# Substitutions in a minibinder against a VgrG3-like domain

The starting design is a helical minibinder of 63 residues that rests its second and third helices against its target, a type VI secretion system spike protein VgrG3-like C-terminal domain-containing protein from Pseudomonadota. All structures and binding effects here are computed, and only experiments could confirm them.

Target: MEKIASEHKEDFAHEQYLFIKKTHYEVQLGFLDKKGINIKHKRAAIHDMIWSTSVQYGLYTDIIIKVTKEFSFENATDAQIITAVQDYKYAHVETKFASSPTLWSGLKDRVVSEKSKLLGLAQYNYEVY

Starting design: MESLEELVEKMKSGEMGLYTSMLLDYIRSLAESGSEENLEEARRIFREFAKEFKEVLEEIEKQ

The two are predicted to dock like this:
Amino acid sequence: MEKIASEHKEDFAHEQYLFIKKTHYEVQLGFLDKKGINIKHKRAAIHDMIWSTSVQYGLYTDIIIKVTKEFSFENATDAQIITAVQDYKYAHVETKFASSPTLWSGLKDRVVSEKSKLLGLAQYNYEVY
Amino acid sequence: MESLEELVEKMKSGEMGLYTSMLLDYIRSLAESGSEENLEEARRIFREFAKEFKEVLEEIEKQ
């Protein structure tokens, strides 16, 4: 019973992962591609950022597109891109979630926490490059 | 009360992304509670949500 329940739990977690990948991450990748944003050569930290952004801010969010208009995406490091995107999220939480003001503080805290984690991941992936 | 059109509009907003994230966090918490009954309920809730979500996404992509 314990072994079977554990196997069902792992299968279910994988089912949820595949759902989010297909319905949010891959949708956002296609949207970025249609807008000329080439992320093919970017490493895990950028892909994790896109994943989180598509889930939290919507599968068709334009945040990454808007941020990349402010500087040369091709010449920016992963850390510069992450910083710009996370700072944009922080500055626009109240606009993006206008109907949910009681959640703004928590959403801002999440943006800051994720920024730190993503920058850490970018340092590792940059060295493996 | 919510029509398909209302769901389509919600799916294009950050607020639907927030709702989705919170619902998935709840489902995950329920699945990890250690109860087989809670795991089965988590599966039921997730699969119903996923089915409805995919139907709305298909409708958006037709437009």
């Amino acid at each position: 019973m314990e072994k079977i329940a554990s196997e069902h739990k792992e299968d279910f977690a994988h089912e949820q992962y595949l759902f989010i990948k297909k319905t949010h991450y891959e949708v956002q990748l296609g949207f970025l591609d249609k807008k000329g944003i080439n992320i093919k050569h970017k490493r895990a930290a950028i892909h994790d950022m896109i994943w989180s952004t598509s889930v939290q801010y919507g599968l068709y969010t334009d945040i990454i597109i808007k941020v990349t208009k402010e500087f040369s995406f091709e010449n920016a490091t992963d850390a510069q891109i992450i910083t710009a995107v996370q700072d944009y999220k922080y500055a626009h939480v109240e606009t993006k979630f206008a109907s949910s003001p009681t959640l703004w503080s928590g959403l801002k805290d999440r943006v800051v926490s994720e920024k730190s984690k993503l920058l850490g991941l970018a340092q590792y992936n940059y060295e493996v490059y | 009360m919510e029509s398909l059109e209302e769901l389509v509009e919600k799916m294009k907003s950050g607020e639907m992304g927030l709702y989705t994230s919170m619902l998935l966090d709840y489902i995950r918490s329920l699945a990890e509670s250690g109860s087989e009954e809670n795991l089965e309920e988590a599966r039921r809730i997730f699969r119903e949500f996923a089915k409805e979500f995919k139907e709305v996404l298909e409708e958006i992509e037709k437009q």

Binder Ile27, Ala31, Ala42 and Phe46 gather around target Phe12, while binder Phe46, Phe49, Ala50, Phe53 and Lys54 surround target Phe19. Binder Leu18 meets target Phe97 and Leu103, and binder Arg43 and Arg47 form salt bridges with target Glu15.

Each trial alters the parent, meaning the best binder so far.

## Trial 1: Gly17Ala + Arg43Lys

Problem: What do an added methyl group and a different cation do together?

Solution: Gly17Ala + Arg43Lys scores far above the start and becomes the parent. Glycine grazes target Val55 and Gln56, whereas alanine rests against Tyr57 and may steady the binder's second helix. Lysine keeps arginine's contact with target Phe12 but loses the Glu15 salt bridge and the hydrogen bond to the His8 backbone. Neither substitution can be credited alone.

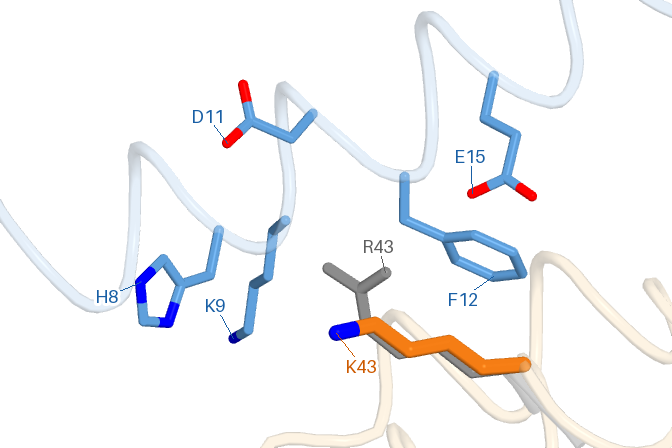
Arg43Lys (old side chain gray, new orange) beside target His8, Phe12 and Glu15 (blue). In every panel, a dashed line is a polar contact in that particular model; the text counts only contacts that most of the models share.

## Trial 2: Ile60Ala

Problem: What follows from trimming a side chain near the binder's end?

Solution: Ile60Ala lowers predicted affinity, so the parent stays. A faint contact with target Tyr60 disappears, and a new hydrogen bond from binder Glu61 to that tyrosine apparently fails to compensate.

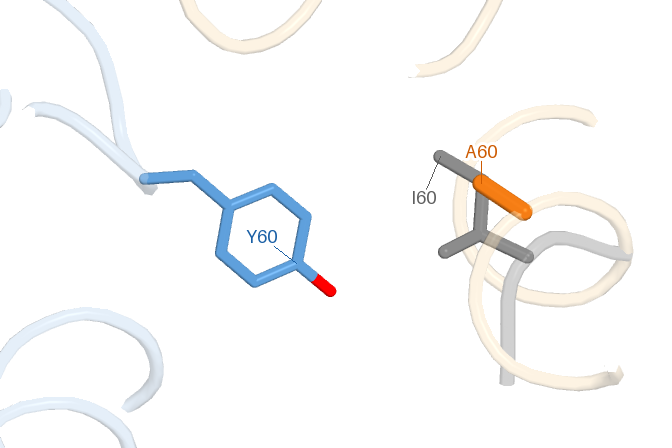
Ile60Ala beside target Tyr60.

## Trial 3: Lys54Leu

Problem: How does leucine compare with lysine beside an aromatic ring?

Solution: Lys54Leu scores about level with the parent and is not kept. Packing against target Phe19 gives way to glancing contacts with Phe19, Lys22 and Thr23.

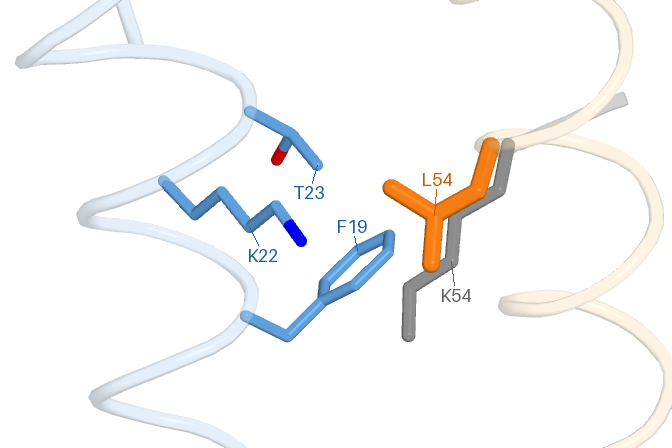
Lys54Leu with target Phe19, Lys22 and Thr23.

## Trial 4: Leu39Val

Problem: How does a shorter hydrophobic side chain fare in the third helix?

Solution: Leu39Val scores below the parent. Leucine just reaches target Lys9 and Phe12, while valine makes no lasting contact. Its shorter reach and weaker preference for helices may both contribute.

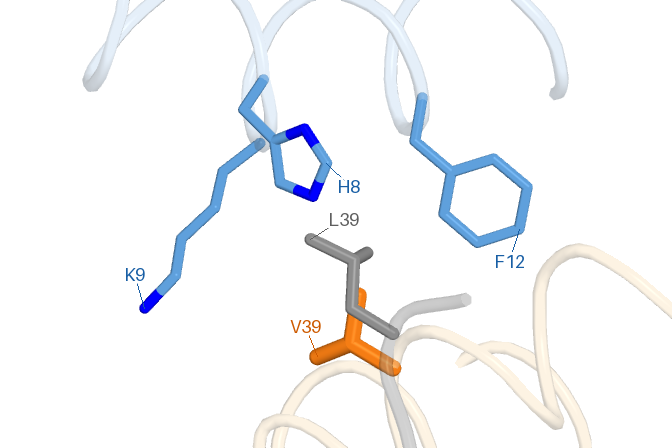
Leu39Val near target His8, Lys9 and Phe12.

## Trial 5: Glu15Asp

Problem: Does the length of this acidic binder residue matter?

Solution: Glu15Asp leaves predicted affinity essentially unchanged, and the parent stays. Glutamate brushes target Lys96 and Ser99; aspartate hydrogen bonds to Ser99 without evident benefit.

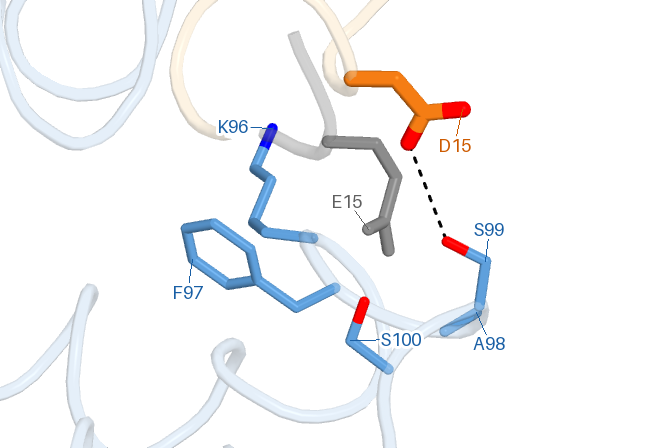
Glu15Asp beside target Lys96 through Ser100.

## Trial 6: Met11Arg

Problem: What happens when the first helix gains a positive charge?

Solution: With Met11Arg, predicted affinity is far lower. Methionine lies against target Leu59, but the variant cannot be placed reliably. A charge probably suits that nonpolar contact poorly.

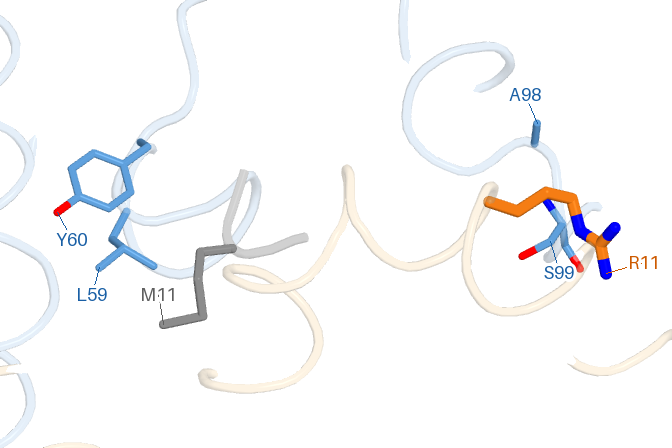
Met11Arg overlaid on the parent's pose, near target Leu59 and Tyr60.

## Trial 7: Phe46Tyr

Problem: What difference does one hydroxyl group make?

Solution: Phe46Tyr scores far below the parent. Phenylalanine nestles among target Phe12, Glu15, Gln16 and Phe19, whereas the variant has no dependable binding orientation. The hydroxyl may lack room or a hydrogen-bond partner.

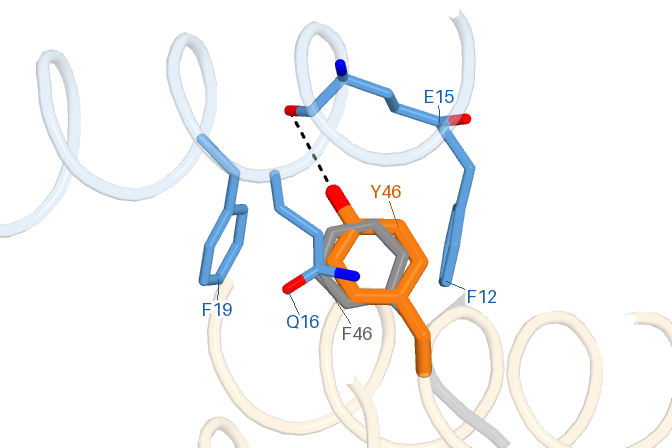
Phe46Tyr among target Phe12, Glu15, Gln16 and Phe19.

## Trial 8: Lys12Tyr

Problem: How does an aromatic ring compare with a flexible chain here?

Solution: Predicted affinity is lower for Lys12Tyr. Lysine lies along target Tyr60, while tyrosine only skims Tyr57. The flexible chain may fit this surface more closely.

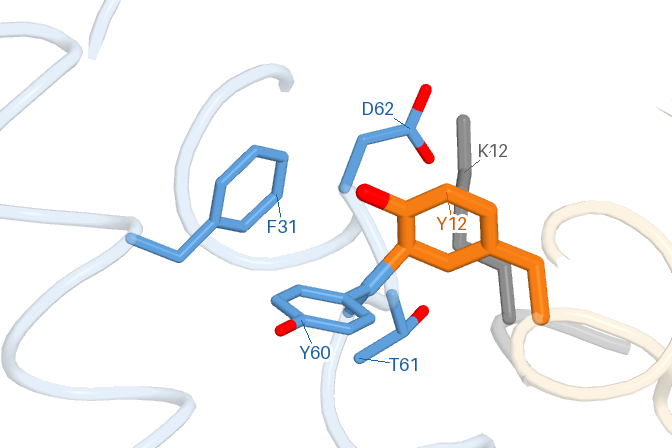
Lys12Tyr near target Phe31, Tyr60, Thr61 and Asp62.

## Trial 9: Ala42Phe

Problem: What does another ring facing target Phe12 do?

Solution: Ala42Phe scores far below the parent. Alanine already touches target Phe12, and the variant's placement is uncertain, suggesting too little space for a ring.

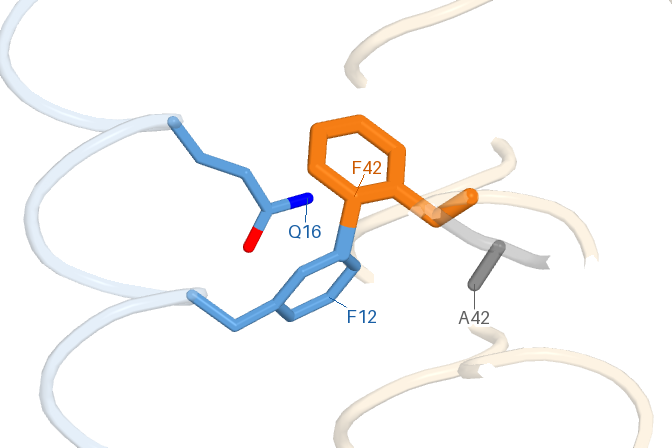
Ala42Phe beside target Phe12 and Gln16.

## Trial 10: Tyr19Glu

Problem: What comes of exchanging an aromatic residue for an acid in the second helix?

Solution: Tyr19Glu has higher predicted affinity and is carried forward. Neither residue makes a consistent target contact, so the contacts do not explain the gain.

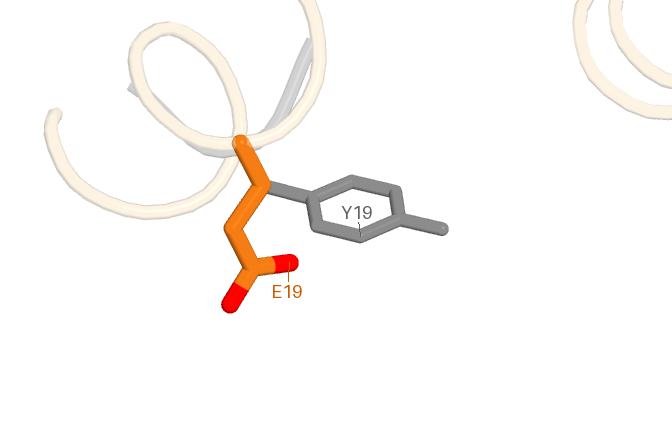
Tyr19Glu, with no target residue close enough to draw.

## Trial 11: Glu15Gln + Leu57Ser

Problem: How does the binder respond to two neutral, polar replacements?

Solution: Glu15Gln + Leu57Ser scores far below the new parent. Here glutamate touches target Phe97 and hydrogen bonds to the Ala98 and Ser99 backbone and the Ser99 side chain, while leucine meets target Thr23 and Tyr60. Neither replacement holds a contact. Binder Lys54 and Ile60 also lose target Phe19 and Tyr60, respectively. Either substitution could be responsible.

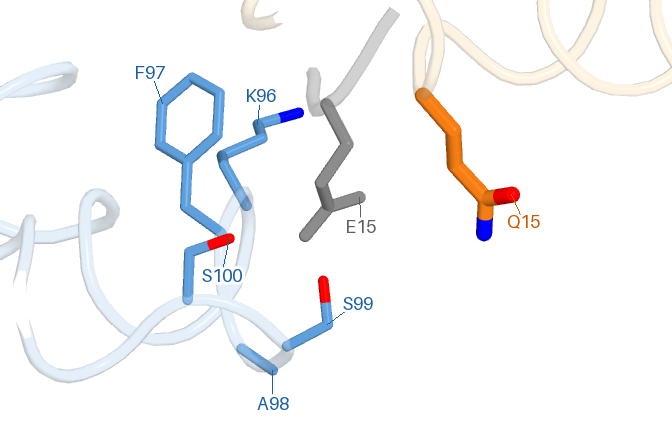
Glu15Gln beside target Lys96 through Ser100.

## Trial 12: Ala17Ile + Leu18His

Problem: What if one position grows and its neighbor becomes more polar?

Solution: Ala17Ile + Leu18His gives much lower predicted affinity. In the parent, alanine meets target Tyr57 and leucine meets target Phe97 and Leu103; the variant finds no reliable placement. Crowding, lost hydrophobic packing or both could explain this.

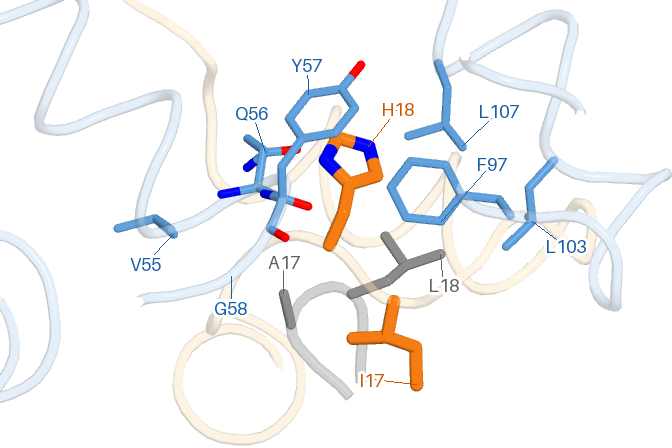
Ala17Ile + Leu18His overlaid on the parent's pose, near target Tyr57, Phe97 and Leu103.

## Trial 13: Ala17Tyr

Problem: How does tyrosine fare opposite a target tyrosine?

Solution: Ala17Tyr scores far below the parent. The ring contacts target Val55 and Gln56 instead of Tyr57, suggesting that a small side chain sits better here.

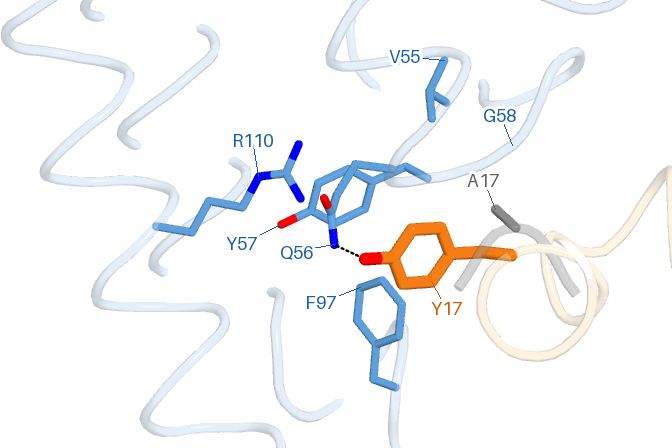
Ala17Tyr with target Val55, Gln56 and Tyr57.

## Trial 14: Glu15Asp + Leu18Ile

Problem: What do two conservative substitutions do together?

Solution: Predicted affinity is far lower for Glu15Asp + Leu18Ile. Aspartate keeps a hydrogen bond to target Ser99 but loses the backbone bonds and the Phe97 contact. Isoleucine, like leucine, touches target Phe97 and Leu103. The neutral result in trial 5 casts suspicion on Leu18Ile, but glutamate is less engaged in that earlier parent, so the cause remains open.

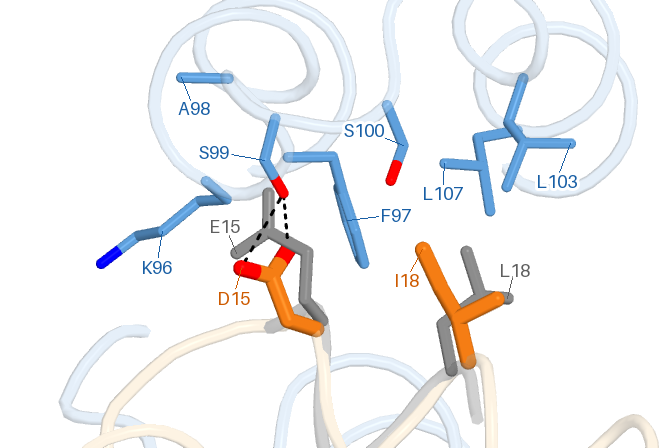
Glu15Asp + Leu18Ile near target Phe97, Ser99 and Leu103.

## Trial 15: Ile60Ala

Problem: How does this substitution fare in a parent carrying Tyr19Glu?

Solution: Ile60Ala now scores above the parent and is kept. Isoleucine leans on target Tyr60, while alanine scarcely reaches it, so the contacts do not explain the gain. The contrast with trial 2 suggests dependence on the surrounding sequence, or variability in the prediction.

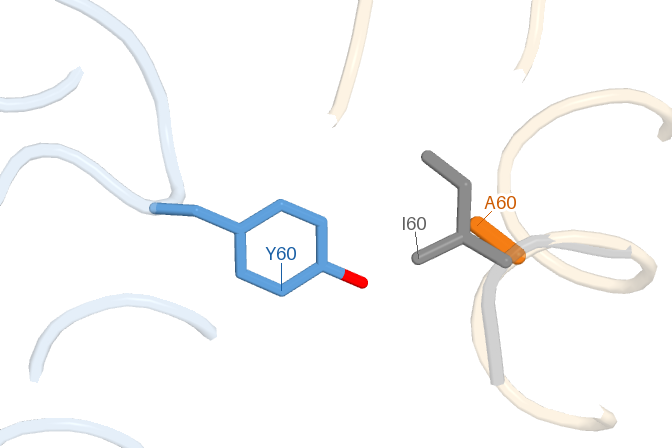
Ile60Ala next to target Tyr60.

## Trial 16: Lys54Leu

Problem: What does this leucine do with Tyr19Glu and Ile60Ala present?

Solution: Lys54Leu scores below this parent. Packing on target Phe19 again becomes light contact with Phe19, Lys22 and Thr23. The same exchange is neutral in trial 3, so it cannot fully explain the loss.

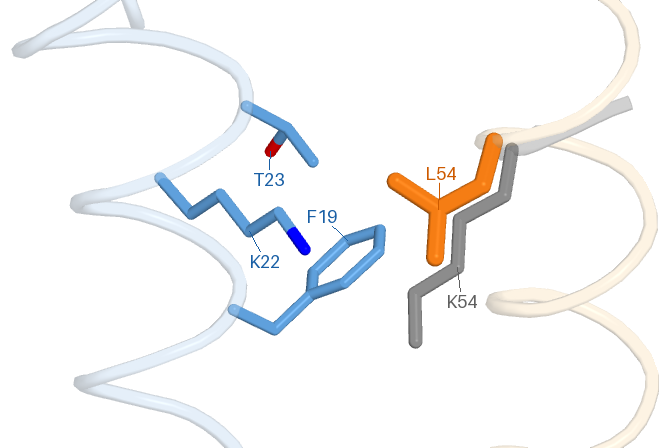
Lys54Leu beside target Phe19, Lys22 and Thr23.

## Trial 17: Leu57Thr

Problem: How does threonine fare opposite a target threonine?

Solution: Leu57Thr sharply lowers predicted affinity. Leucine's contact with target Thr23 vanishes and binder Lys54 leaves target Phe19, although binder Leu39 gains target His8. As with serine in trial 11, a small polar residue may loosen this end of the helix from the target.

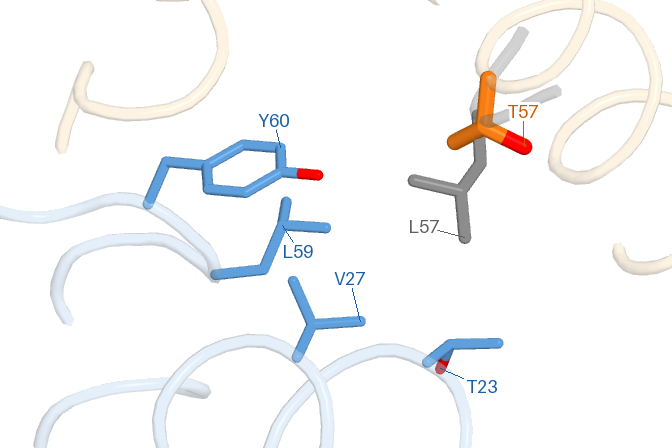
Leu57Thr near target Thr23, Val27, Leu59 and Tyr60.

## Trial 18: Leu18Lys

Problem: What does a longer side chain with a charged tip do here?

Solution: Leu18Lys scores below the parent. Lysine retains contact with target Leu103 but loses Phe97, so its hydrocarbon stem probably replaces leucine only in part.

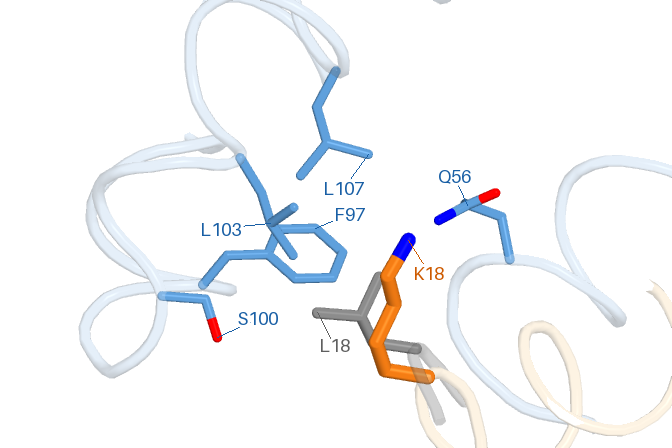
Leu18Lys with target Phe97, Leu103 and Leu107.

## Gly17Ala + Tyr19Glu + Arg43Lys + Ile60Ala

The best design, from trial 15, carries these four substitutions. It scores far above the start, and its interface is predicted with confidence.

Final design: MESLEELVEKMKSGEMALETSMLLDYIRSLAESGSEENLEEAKRIFREFAKEFKEVLEEAEKQ

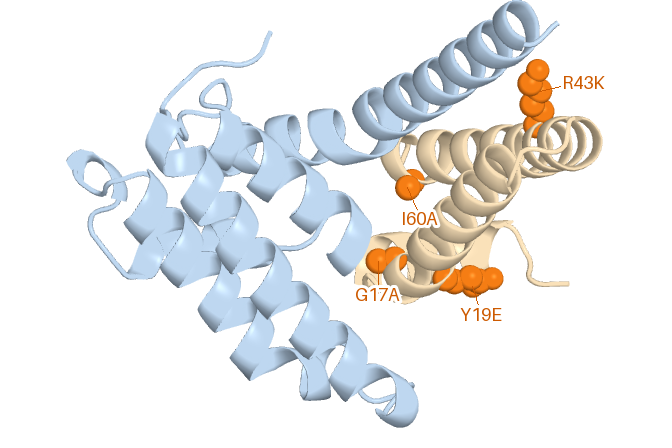
The final complex, with the target pale blue, the binder pale orange and the substituted side chains as orange spheres.

## What this target wants from a binder

The predictions favor a largely hydrophobic face along the target helix bearing Phe12, Phe19 and Thr23. Binder Phe46 spans both rings, Ile27, Ala31 and Ala42 fit around the first, Phe49, Ala50 and Phe53 cover the second, and Leu57 reaches the threonine. They also favor binder Leu39 near target Lys9, Met11 on target Leu59, Leu18 on target Phe97 and Leu103, and a small residue, Ala17, on target Tyr57.

Charged residues complete the modelled interface. Binder Lys12, Lys43 and Lys54 lie against target Tyr60, Phe12 and Phe19, respectively, while binder Asp25 and Arg47 form salt bridges with target Arg110 and Glu15. Binder Glu19 and Ala60 are favored without a clear structural reason, the latter only in the later parent.

On the binder, the predictions disfavor large rings at positions 17 and 42, tyrosine at 12 and 46, positive charge at 11 and 18, valine at 39 and a small polar residue at 57.